# Minibinder variants against a Pseudomonas RiboL-PSP-HEPN domain-containing protein

Target sequence: MEVLMEQDRLRELDYQYEQYEAEMKWFEEHPFLETYSIFTDKLRQLKLMVSRKADPFDDQMLQKMAYVHAVTLFEAMVGDVLKATVLAYPHLMSRMVNKLGEDKSRKFQLKEIAVLGLNGIVLGILNEQLYHNPVTVKHFVSIITGQSLTDTYMAAMQSVIEKRHDLVHRDGKTINDEPHFIDEKAVNTSIGVIENFANDIFESLEAAMKEPAALLMK

Starting binder sequence: SEEEVEARVRAALEEFAKEREELRPDPAEFLELLAALADAVRNGESPQDAFQRFLRRLRRRRQ

This is the structural model for those sequences.
């Protein structure tokens, strides 16, 4: 019984490592700057799609889709840039891991460490997070960089996320059963908030990458 | 090579996992353990001796 359950756990860990190994290889080939540039390009394309003249009956659908997709692009970008950053910069990975150790609720088995390694454990943690939540984004950017991410766009981003949630779950209505109005201007304004918040993240991570090596070798 | 160091550290961890199934390092503790084992392997020291030193440090901090 215990031997069979342990063999099943080891097979699950091996499968998980294979998935993470593929992901690690991906980030070796697609560094932080490339990932971020692809994101900014996709947002630019999305703004162009919304600016096209469309059938008047389809304008709300297109604009709601563009709004939801902009948030999805942001979530994917954050997950990818955080992973790319810590995999490429060992001093930032170590900083993140040490900061996570201050929260004693997170524990690992030695067999998990042996099979997954440092990189696998870290990828697992980052893959568990919901990056549409600005508080989560701020937390992980801050523990990676050692500096608190600025709050400049936190409230605006929270409003963007709340509206996206309503568009997906409540037939595009607020909790008071009133429809959200989404025109091209609202889409562009929300993409602007996303771009500004993403730029804060980019600058924070880039600054941490450029820290003097002598300060990090301790 | 660093690949050889990593392989020997992994092999040692697999052995220690059998000996101490109850051990649950937090993220900072496992980073410390990985560094200690890697340093031991690089310096020709026994990974078992490094592990025992790690366990002694861990017990002292958790008292």
């Amino acid at each position: 019984m215990e031997v069979l359950m342990e063999q099943d756990r080891l097979r699950e860990l091996d499968y998980q490592y294979e998935q993470y190994e593929a992901e690690m290889k991906w980030f070796e080939e697609h560094p932080f700057l490339e990932t971020y540039s692809i994101f900014t390009d996709k947002l630019r394309q999305l703004k162009l799609m919304v600016s096209r003249k469309a059938d008047p009956f389809d304008d709300q659908m297109l604009q709601k889709m563009a709004y939801v997709h902009a948030v999805t692009l942001f979530e994917a970008m954050v997950g990818d840039v955080l992973k790319a950053t810590v995999l490429a910069y060992p001093h930032l990975m170590s900083r993140m891991v040490n900061k996570l150790g201050e929260d004693k609720s997170r524990k690992f088995q030695l067999k998990e460490i042996a099979v997954l390694g440092l990189n696998g454990i870290v990828l697992g943690i980052l893959n568990e997070q919901l990056y549409h939540n600005p508080v989560t984004v701020k937390h992980f950017v801050s523990i990676i960089t050692g500096q608190s991410l600025t709050d400049t766009y936190m409230a605006a981003m929270q409003s963007v996320i709340e509206k996206r949630h309503d568009l997906v779950h409540r037939d595009g209505k607020t909790i008071n059963d009133e429809p959200h109005f989404i025109d091209e201007k609202a889409v562009n304004t929300s993409i602007g908030v996303i771009e500004n918040f993403a730029n804060d993240i980019f600058e924070s991570l880039e600054a941490a990458m450029k820290e003097p090596a002598a300060l990090l070798m301790k | 090579s660093e690949e050889e160091v990593e392989a020997r550290v992994r092999a040692a961890l697999e052995e220690f996992a059998k000996e101490r199934e109850e051990l649950r390092p937090d993220p900072a503790e496992f980073l410390e353990l990985l560094a200690a084992l890697a340093d031991a392997v690089r310096n020709g020291e026994s990974p078992q001796d490094a592990f025992q030193r790690f366990l002694r440090r861990l017990r002292r901090r958790r008292q």

The site on this Pseudomonas RiboL-PSP-HEPN domain-containing protein centred on the loop from Arg106 to Gln109 and its flanking helices, which presented the hydrophobic residues Val97, Leu100, Leu110, Ile113, Leu118 and Ile121. The binder, 63 residues in three helices, met it mainly with helices 1 and 2 and the loop between them.

All structures and binding outcomes here were computed, and none was measured. Each mutant was made from, and compared with, the best design up to that point, called the template.

## 1. P25L

Pro25, in the binder's loop, made a backbone-to-backbone hydrogen bond with target Phe108 and rested against target Leu110. With P25L, the binder was predicted to bind far more readily.

Leu25 kept both contacts and also reached target Ile113, so the longer side chain probably covered more of the hydrophobic patch. Binder Asp26 and Phe30 picked up target Gly101 and Gly117 respectively, while binder Pro27 drew away from target Val97, Gly101 and Arg106. This mutant became the template.

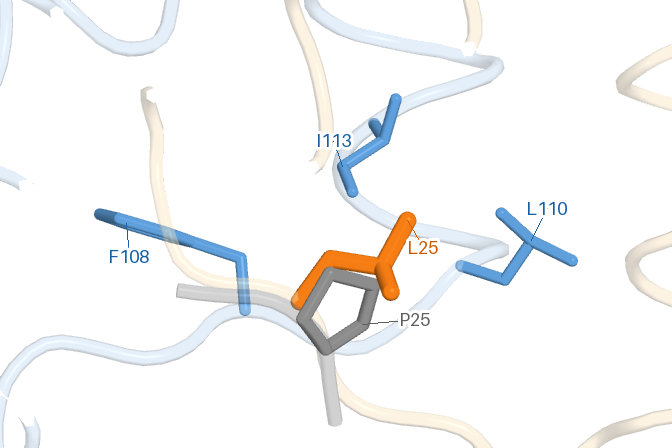
P25L beside target Phe108, Leu110 and Ile113, with the old side chain gray, the new one orange and the target's residues blue. Here and below, any dashes link polar atoms that lie close in one sampled model; the text counts only contacts that most of the models share.

## 2. L25D

Binder Leu25 lay against target Leu110 and Ile113 and was hydrogen-bonded to the backbone of target Phe108. L25D brought a large loss in predicted affinity.

The mutant could not be placed on the target with confidence. The likely cause was the cost of burying a carboxylate against a nonpolar surface that had accepted both proline and leucine. Leu25 stayed.

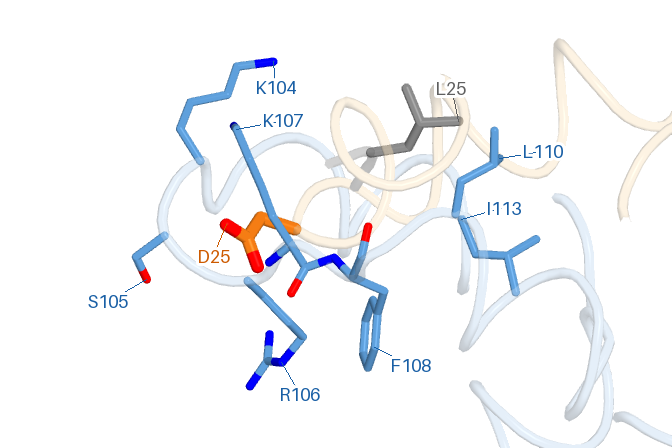
L25D laid onto the earlier design's pose, with target Lys104 to Phe108, Leu110 and Ile113.

## 3. L34G

Leu34, in binder helix 2, only grazed target Leu118. The predicted effect of L34G on binding was neutral.

Gly34 made no lasting contact with the target, and the leucine had apparently contributed little in this template. The swap was not kept.

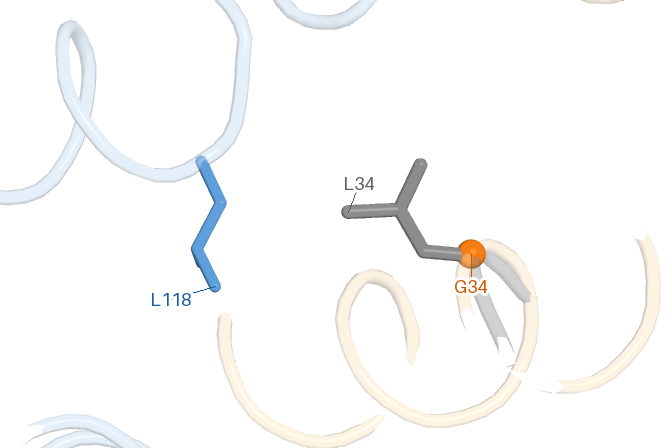
L34G beside target Leu118.

## 4. E14D

Glu14, in binder helix 1, made marginal contact with target Ala114. With E14D, binding was expected to get neither stronger nor weaker.

Asp14 brushed the same alanine, and binder Phe30 lost contact with target Ile121. Shortening an acidic side chain at the rim probably mattered little. The template was unchanged.

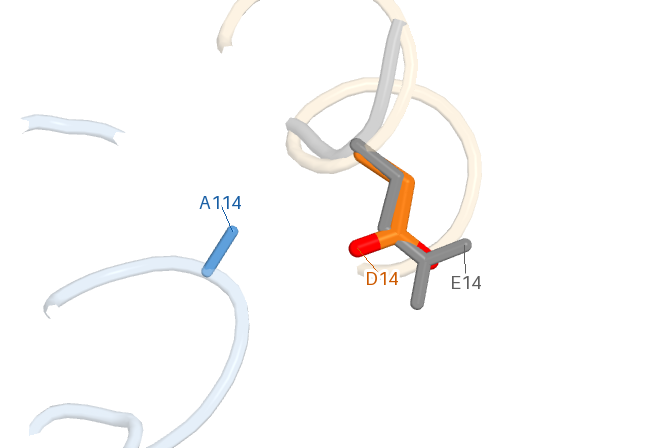
E14D beside target Ala114.

## 5. R20L

Arg20, in the binder's loop, just reached target Leu110. Predicted binding by the R20L mutant trailed far behind that of the template.

The binder took a different pose, with Leu20 skimming target Thr72. The arginine's faint contact did not explain so large a loss, though it may have helped to shape the loop. Arg20 stayed.

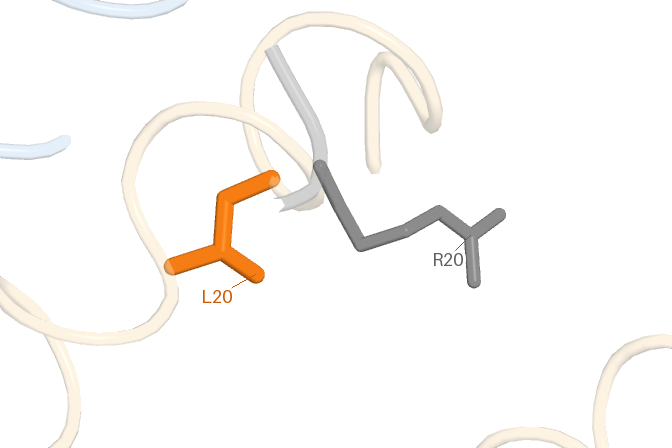
R20L with the old binder laid onto the new pose and no target residue near enough to draw.

## 6. E21D + L33I

Binder Glu21, in the loop, grazed target Gln109, and binder Leu33, in helix 2, grazed target Leu110. Carrying E21D + L33I, the binder was predicted to bind much as before.

Asp21 lightly touched target Gln109 and Lys111, while Ile33 had no consistent partner on the target. Both swaps were conservative and peripheral, which probably accounted for the result. Neither was kept.

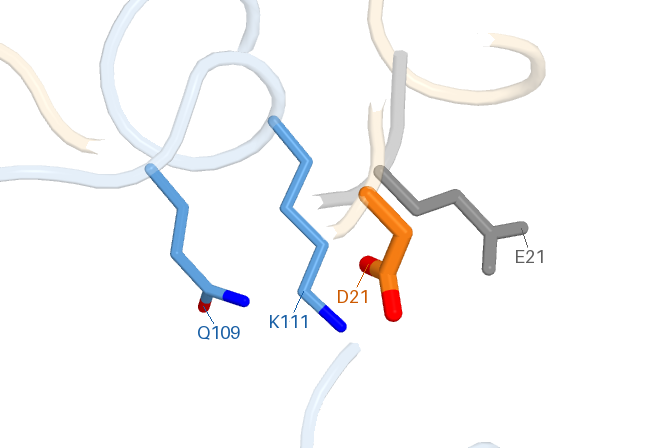
E21D beside target Gln109 and Lys111.

## 7. R10F

Arg10, in binder helix 1, donated a hydrogen bond to the backbone of target Val115. R10F left predicted affinity about level.

Phe10 lay against target Ala114 and Gly117, and this nonpolar contact may have offset the lost hydrogen bond. The template kept Arg10.

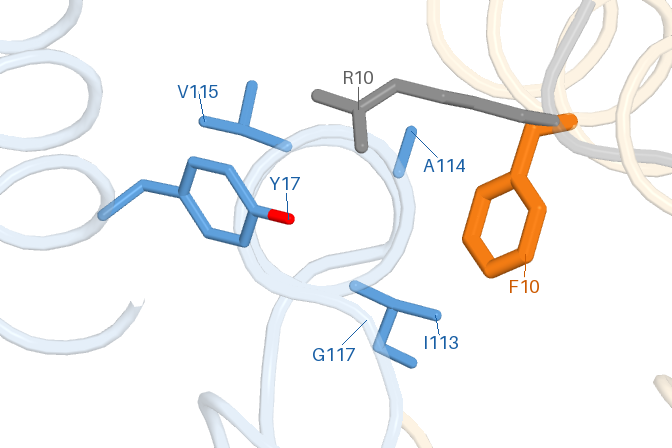
R10F with target Tyr17, Ile113, Ala114, Val115 and Gly117.

## 8. E21P + L31A

Binder Glu21 skimmed target Gln109, while Leu31, in binder helix 2, sat against target Ser94 and Val97. The computed effect of E21P + L31A on binding was positive.

Pro21 still only brushed target Gln109, Ala31 lightly touched target Val97 and Leu118, and binder Ala28 settled onto Val97. Proline may have stiffened the loop, or alanine may have let helix 2 sit closer, but neither swap was tried alone. Both entered the template.

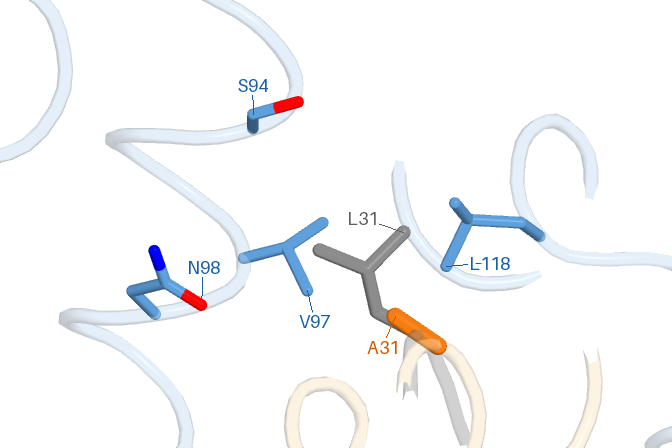
L31A with target Ser94, Val97, Asn98 and Leu118.

## 9. A28E

Ala28, in binder helix 2, rested on target Val97. With A28E, binding was expected to get weaker.

Glu28 kept that contact and added target Asn98. Bringing a charged group close to the valine probably cost more than the added contact returned. Ala28 stayed.

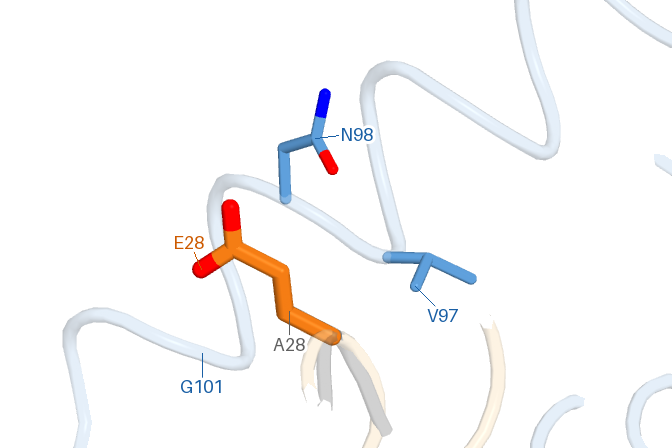
A28E with target Val97, Asn98 and Gly101.

## 10. R24E

Arg24, in the binder's loop, ran along target Lys107, Phe108 and Gln109. Modelled binding by the R24E mutant resembled that of the template.

Glu24 touched the same residues. Since reversing the charge made little difference even beside a lysine, the contact probably did not depend on charge. The swap was not kept.

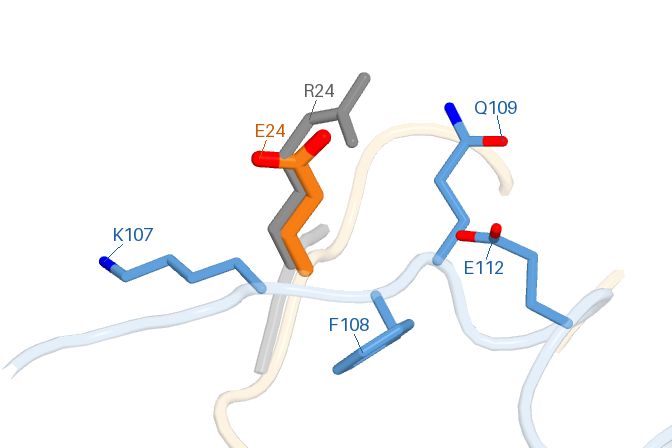
R24E with target Lys107, Phe108, Gln109 and Glu112.

## 11. F30V

Phe30, in binder helix 2, pressed against target Ile113, Gly117 and Leu118. With F30V, the binder was predicted to bind more readily.

Val30 met target Ile113 and Ile121. Binder Arg10, Leu13 and Ala31 gained packing against target Ala114, Ile113 and Leu118 respectively, while binder Arg24 lost target Phe108 and binder Leu25 lost target Leu110. The smaller hydrophobic side chain probably let helices 1 and 2 seat more snugly. This mutant became the template.

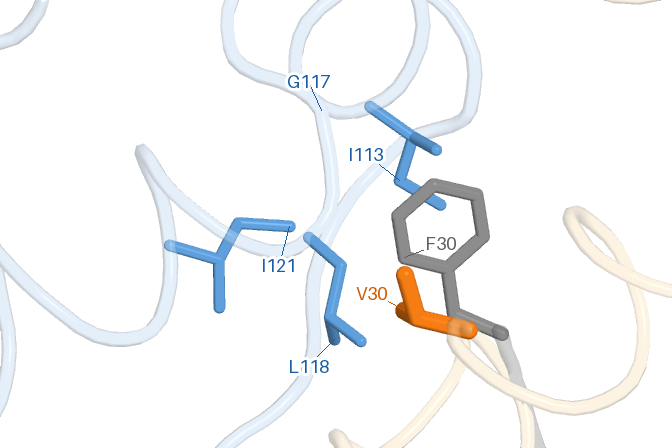
F30V with target Ile113, Gly117, Leu118 and Ile121.

## 12. P27F

Pro27, at the start of binder helix 2, nestled against target Val97, Leu100 and Phe108. P27F brought a loss in predicted affinity.

Phe27 kept those partners and added target Gly101, Leu118, Ile121, Val122 and Ile125. Its neighbours shifted to new contacts, and binder Leu25, Asp26 and Val30 lost target Ile113, Gly101 and Ile121 respectively. The ring may have crowded out better packing, and proline may also have steadied the start of the helix. Pro27 stayed.

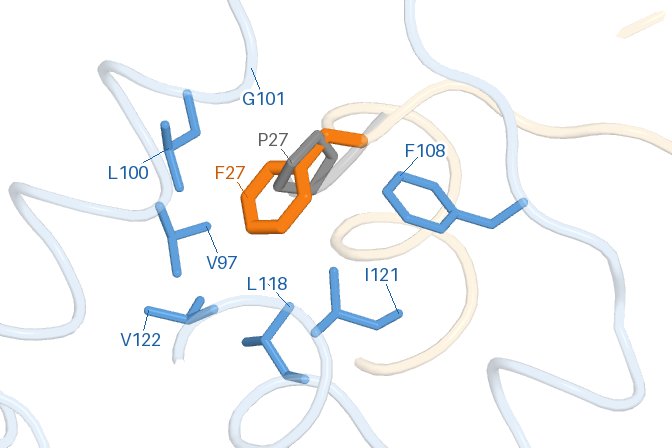
P27F with target Val97, Leu100, Gly101, Phe108, Leu118, Ile121 and Val122.

## 13. A31M

Binder Ala31 sat against target Leu118. The predicted effect of A31M on binding was neutral.

Met31 kept that contact and extended to target Ser94 and Val97. The position apparently had room for a longer side chain without rewarding it, so smallness here did not seem essential. The template kept Ala31.

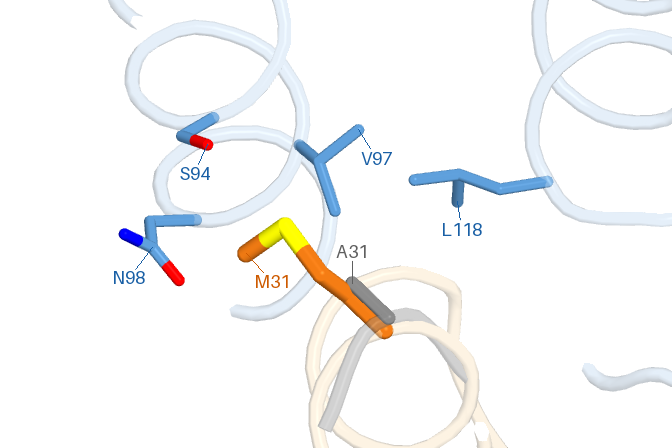
A31M with target Ser94, Val97, Asn98 and Leu118.

## 14. L13V + P27M

Leu13, in binder helix 1, touched target Ile113 and Ala114, and binder Pro27 touched target Val97, Leu100 and Phe108. With L13V + P27M, binding was expected to get weaker.

Val13 added target Leu110, and Met27 added target Gly101 and Ile121. Binder Leu25, Asp26 and Val30 lost the same contacts as with P27F. That echo suggested that replacing Pro27 was again the problem, although a cost from L13V could not be excluded. Neither swap was kept.

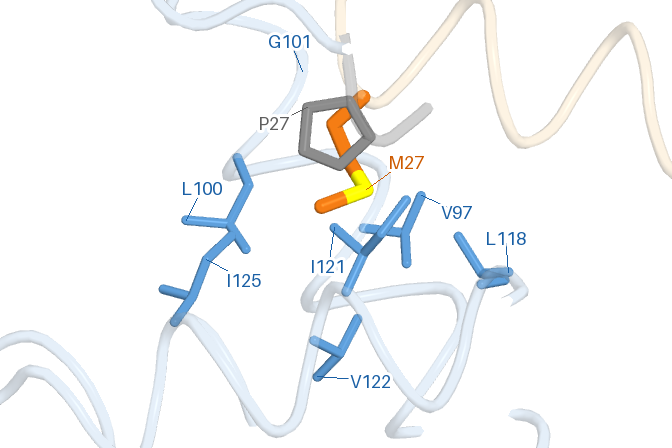
P27M with target Val97, Leu100, Gly101, Leu118, Ile121, Val122 and Ile125.

## 15. D26N

Asp26, in the binder's loop, lay against target Gly101. Predicted binding by the D26N mutant was similar to that of the template.

Asn26 kept the contact and formed a hydrogen bond to the glycine's backbone. Such a bond may gain little where it merely replaces one to water. The template was unchanged.

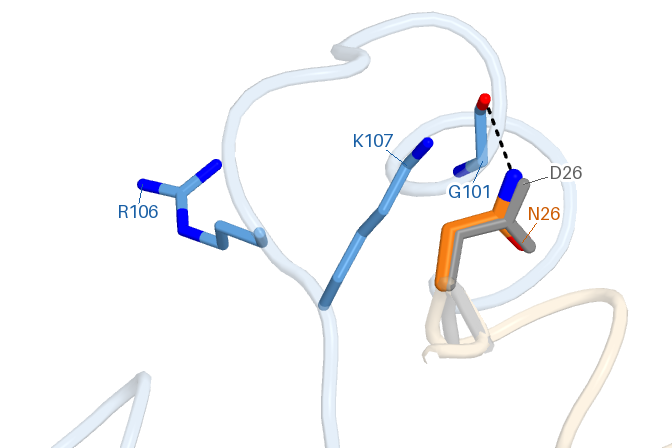
D26N with target Gly101, Arg106 and Lys107.

## 16. D26N + R61Q

Binder Asp26 touched target Gly101, whereas Arg61, in binder helix 3, had no regular contact with the target. Carrying D26N + R61Q, the binder was predicted to bind as before.

Asn26 again bonded to the backbone of target Gly101, and Gln61 stayed off the interface. Given the result for D26N alone, R61Q appeared to be neutral too. Neither swap was kept.

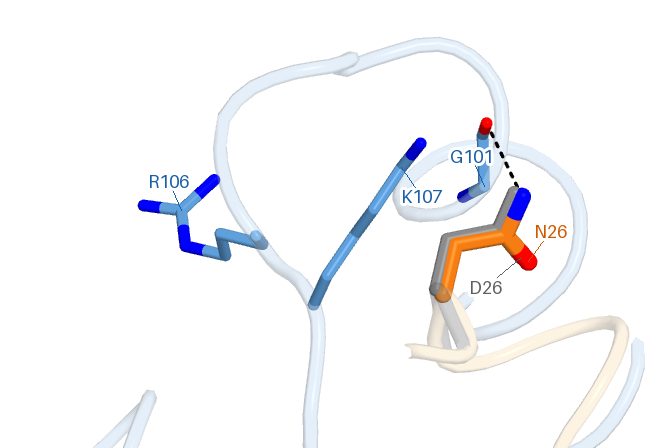
D26N in the double mutant, with target Gly101, Arg106 and Lys107.

## 17. L23R

Leu23, in the binder's loop, leaned on target Leu110. L23R left predicted affinity on a par with the template's.

Arg23 held the same contact, probably through the aliphatic part of its side chain, while binder Arg24 lost target Gln109. Leu23 stayed.

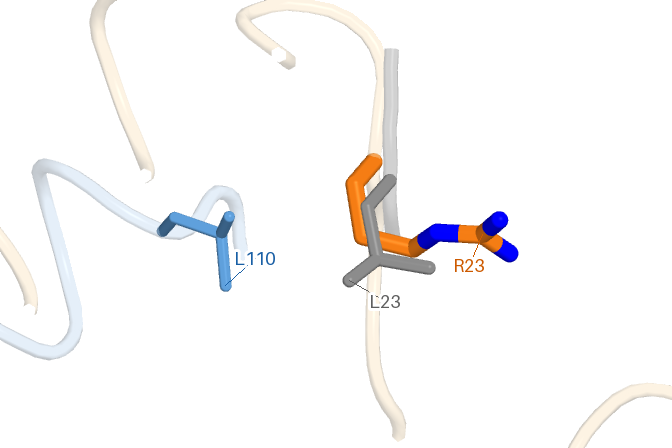
L23R beside target Leu110.

## The best design and what the target wanted

The best design carried E21P + P25L + F30V + L31A. Its predicted binding was far better than that of the starting binder, and its interface was modelled with confidence.

Final sequence: SEEEVEARVRAALEEFAKERPELRLDPAEVAELLAALADAVRNGESPQDAFQRFLRRLRRRRQ

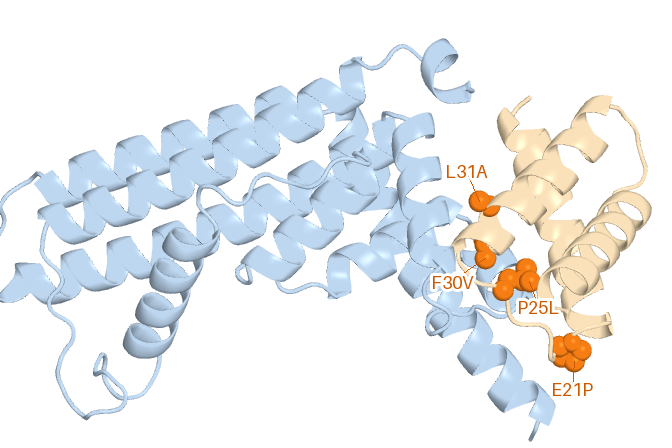
The whole final complex, with the target pale blue, the binder pale orange and the side chains that differ from the start as orange spheres.

The predictions favored an interface built around binder positions 25, 27 and 30. Position 25 did best with leucine, which combined a backbone hydrogen bond to target Phe108 with packing against target Ile113. Position 27 did best with proline, against target Val97, Leu100 and Phe108. At position 30, compact valine, against target Ile113 and Ile121, was preferred to phenylalanine. Around this centre, binder Leu13, Ala17, Leu23, Leu34 and Phe51 covered the largely nonpolar surface from target Leu110 to Leu118.

Binder positions 10, 14, 23, 24, 26, 31 and 34 tolerated the single swaps tried, although Leu34 was tested only while its contact was slight. The predictions favored keeping Arg20 and avoiding acidic side chains at 25 and 28 and bulky ones at 27. Overall, they rewarded hydrophobic side chains sized to fit the site more than those that simply touched more of the target.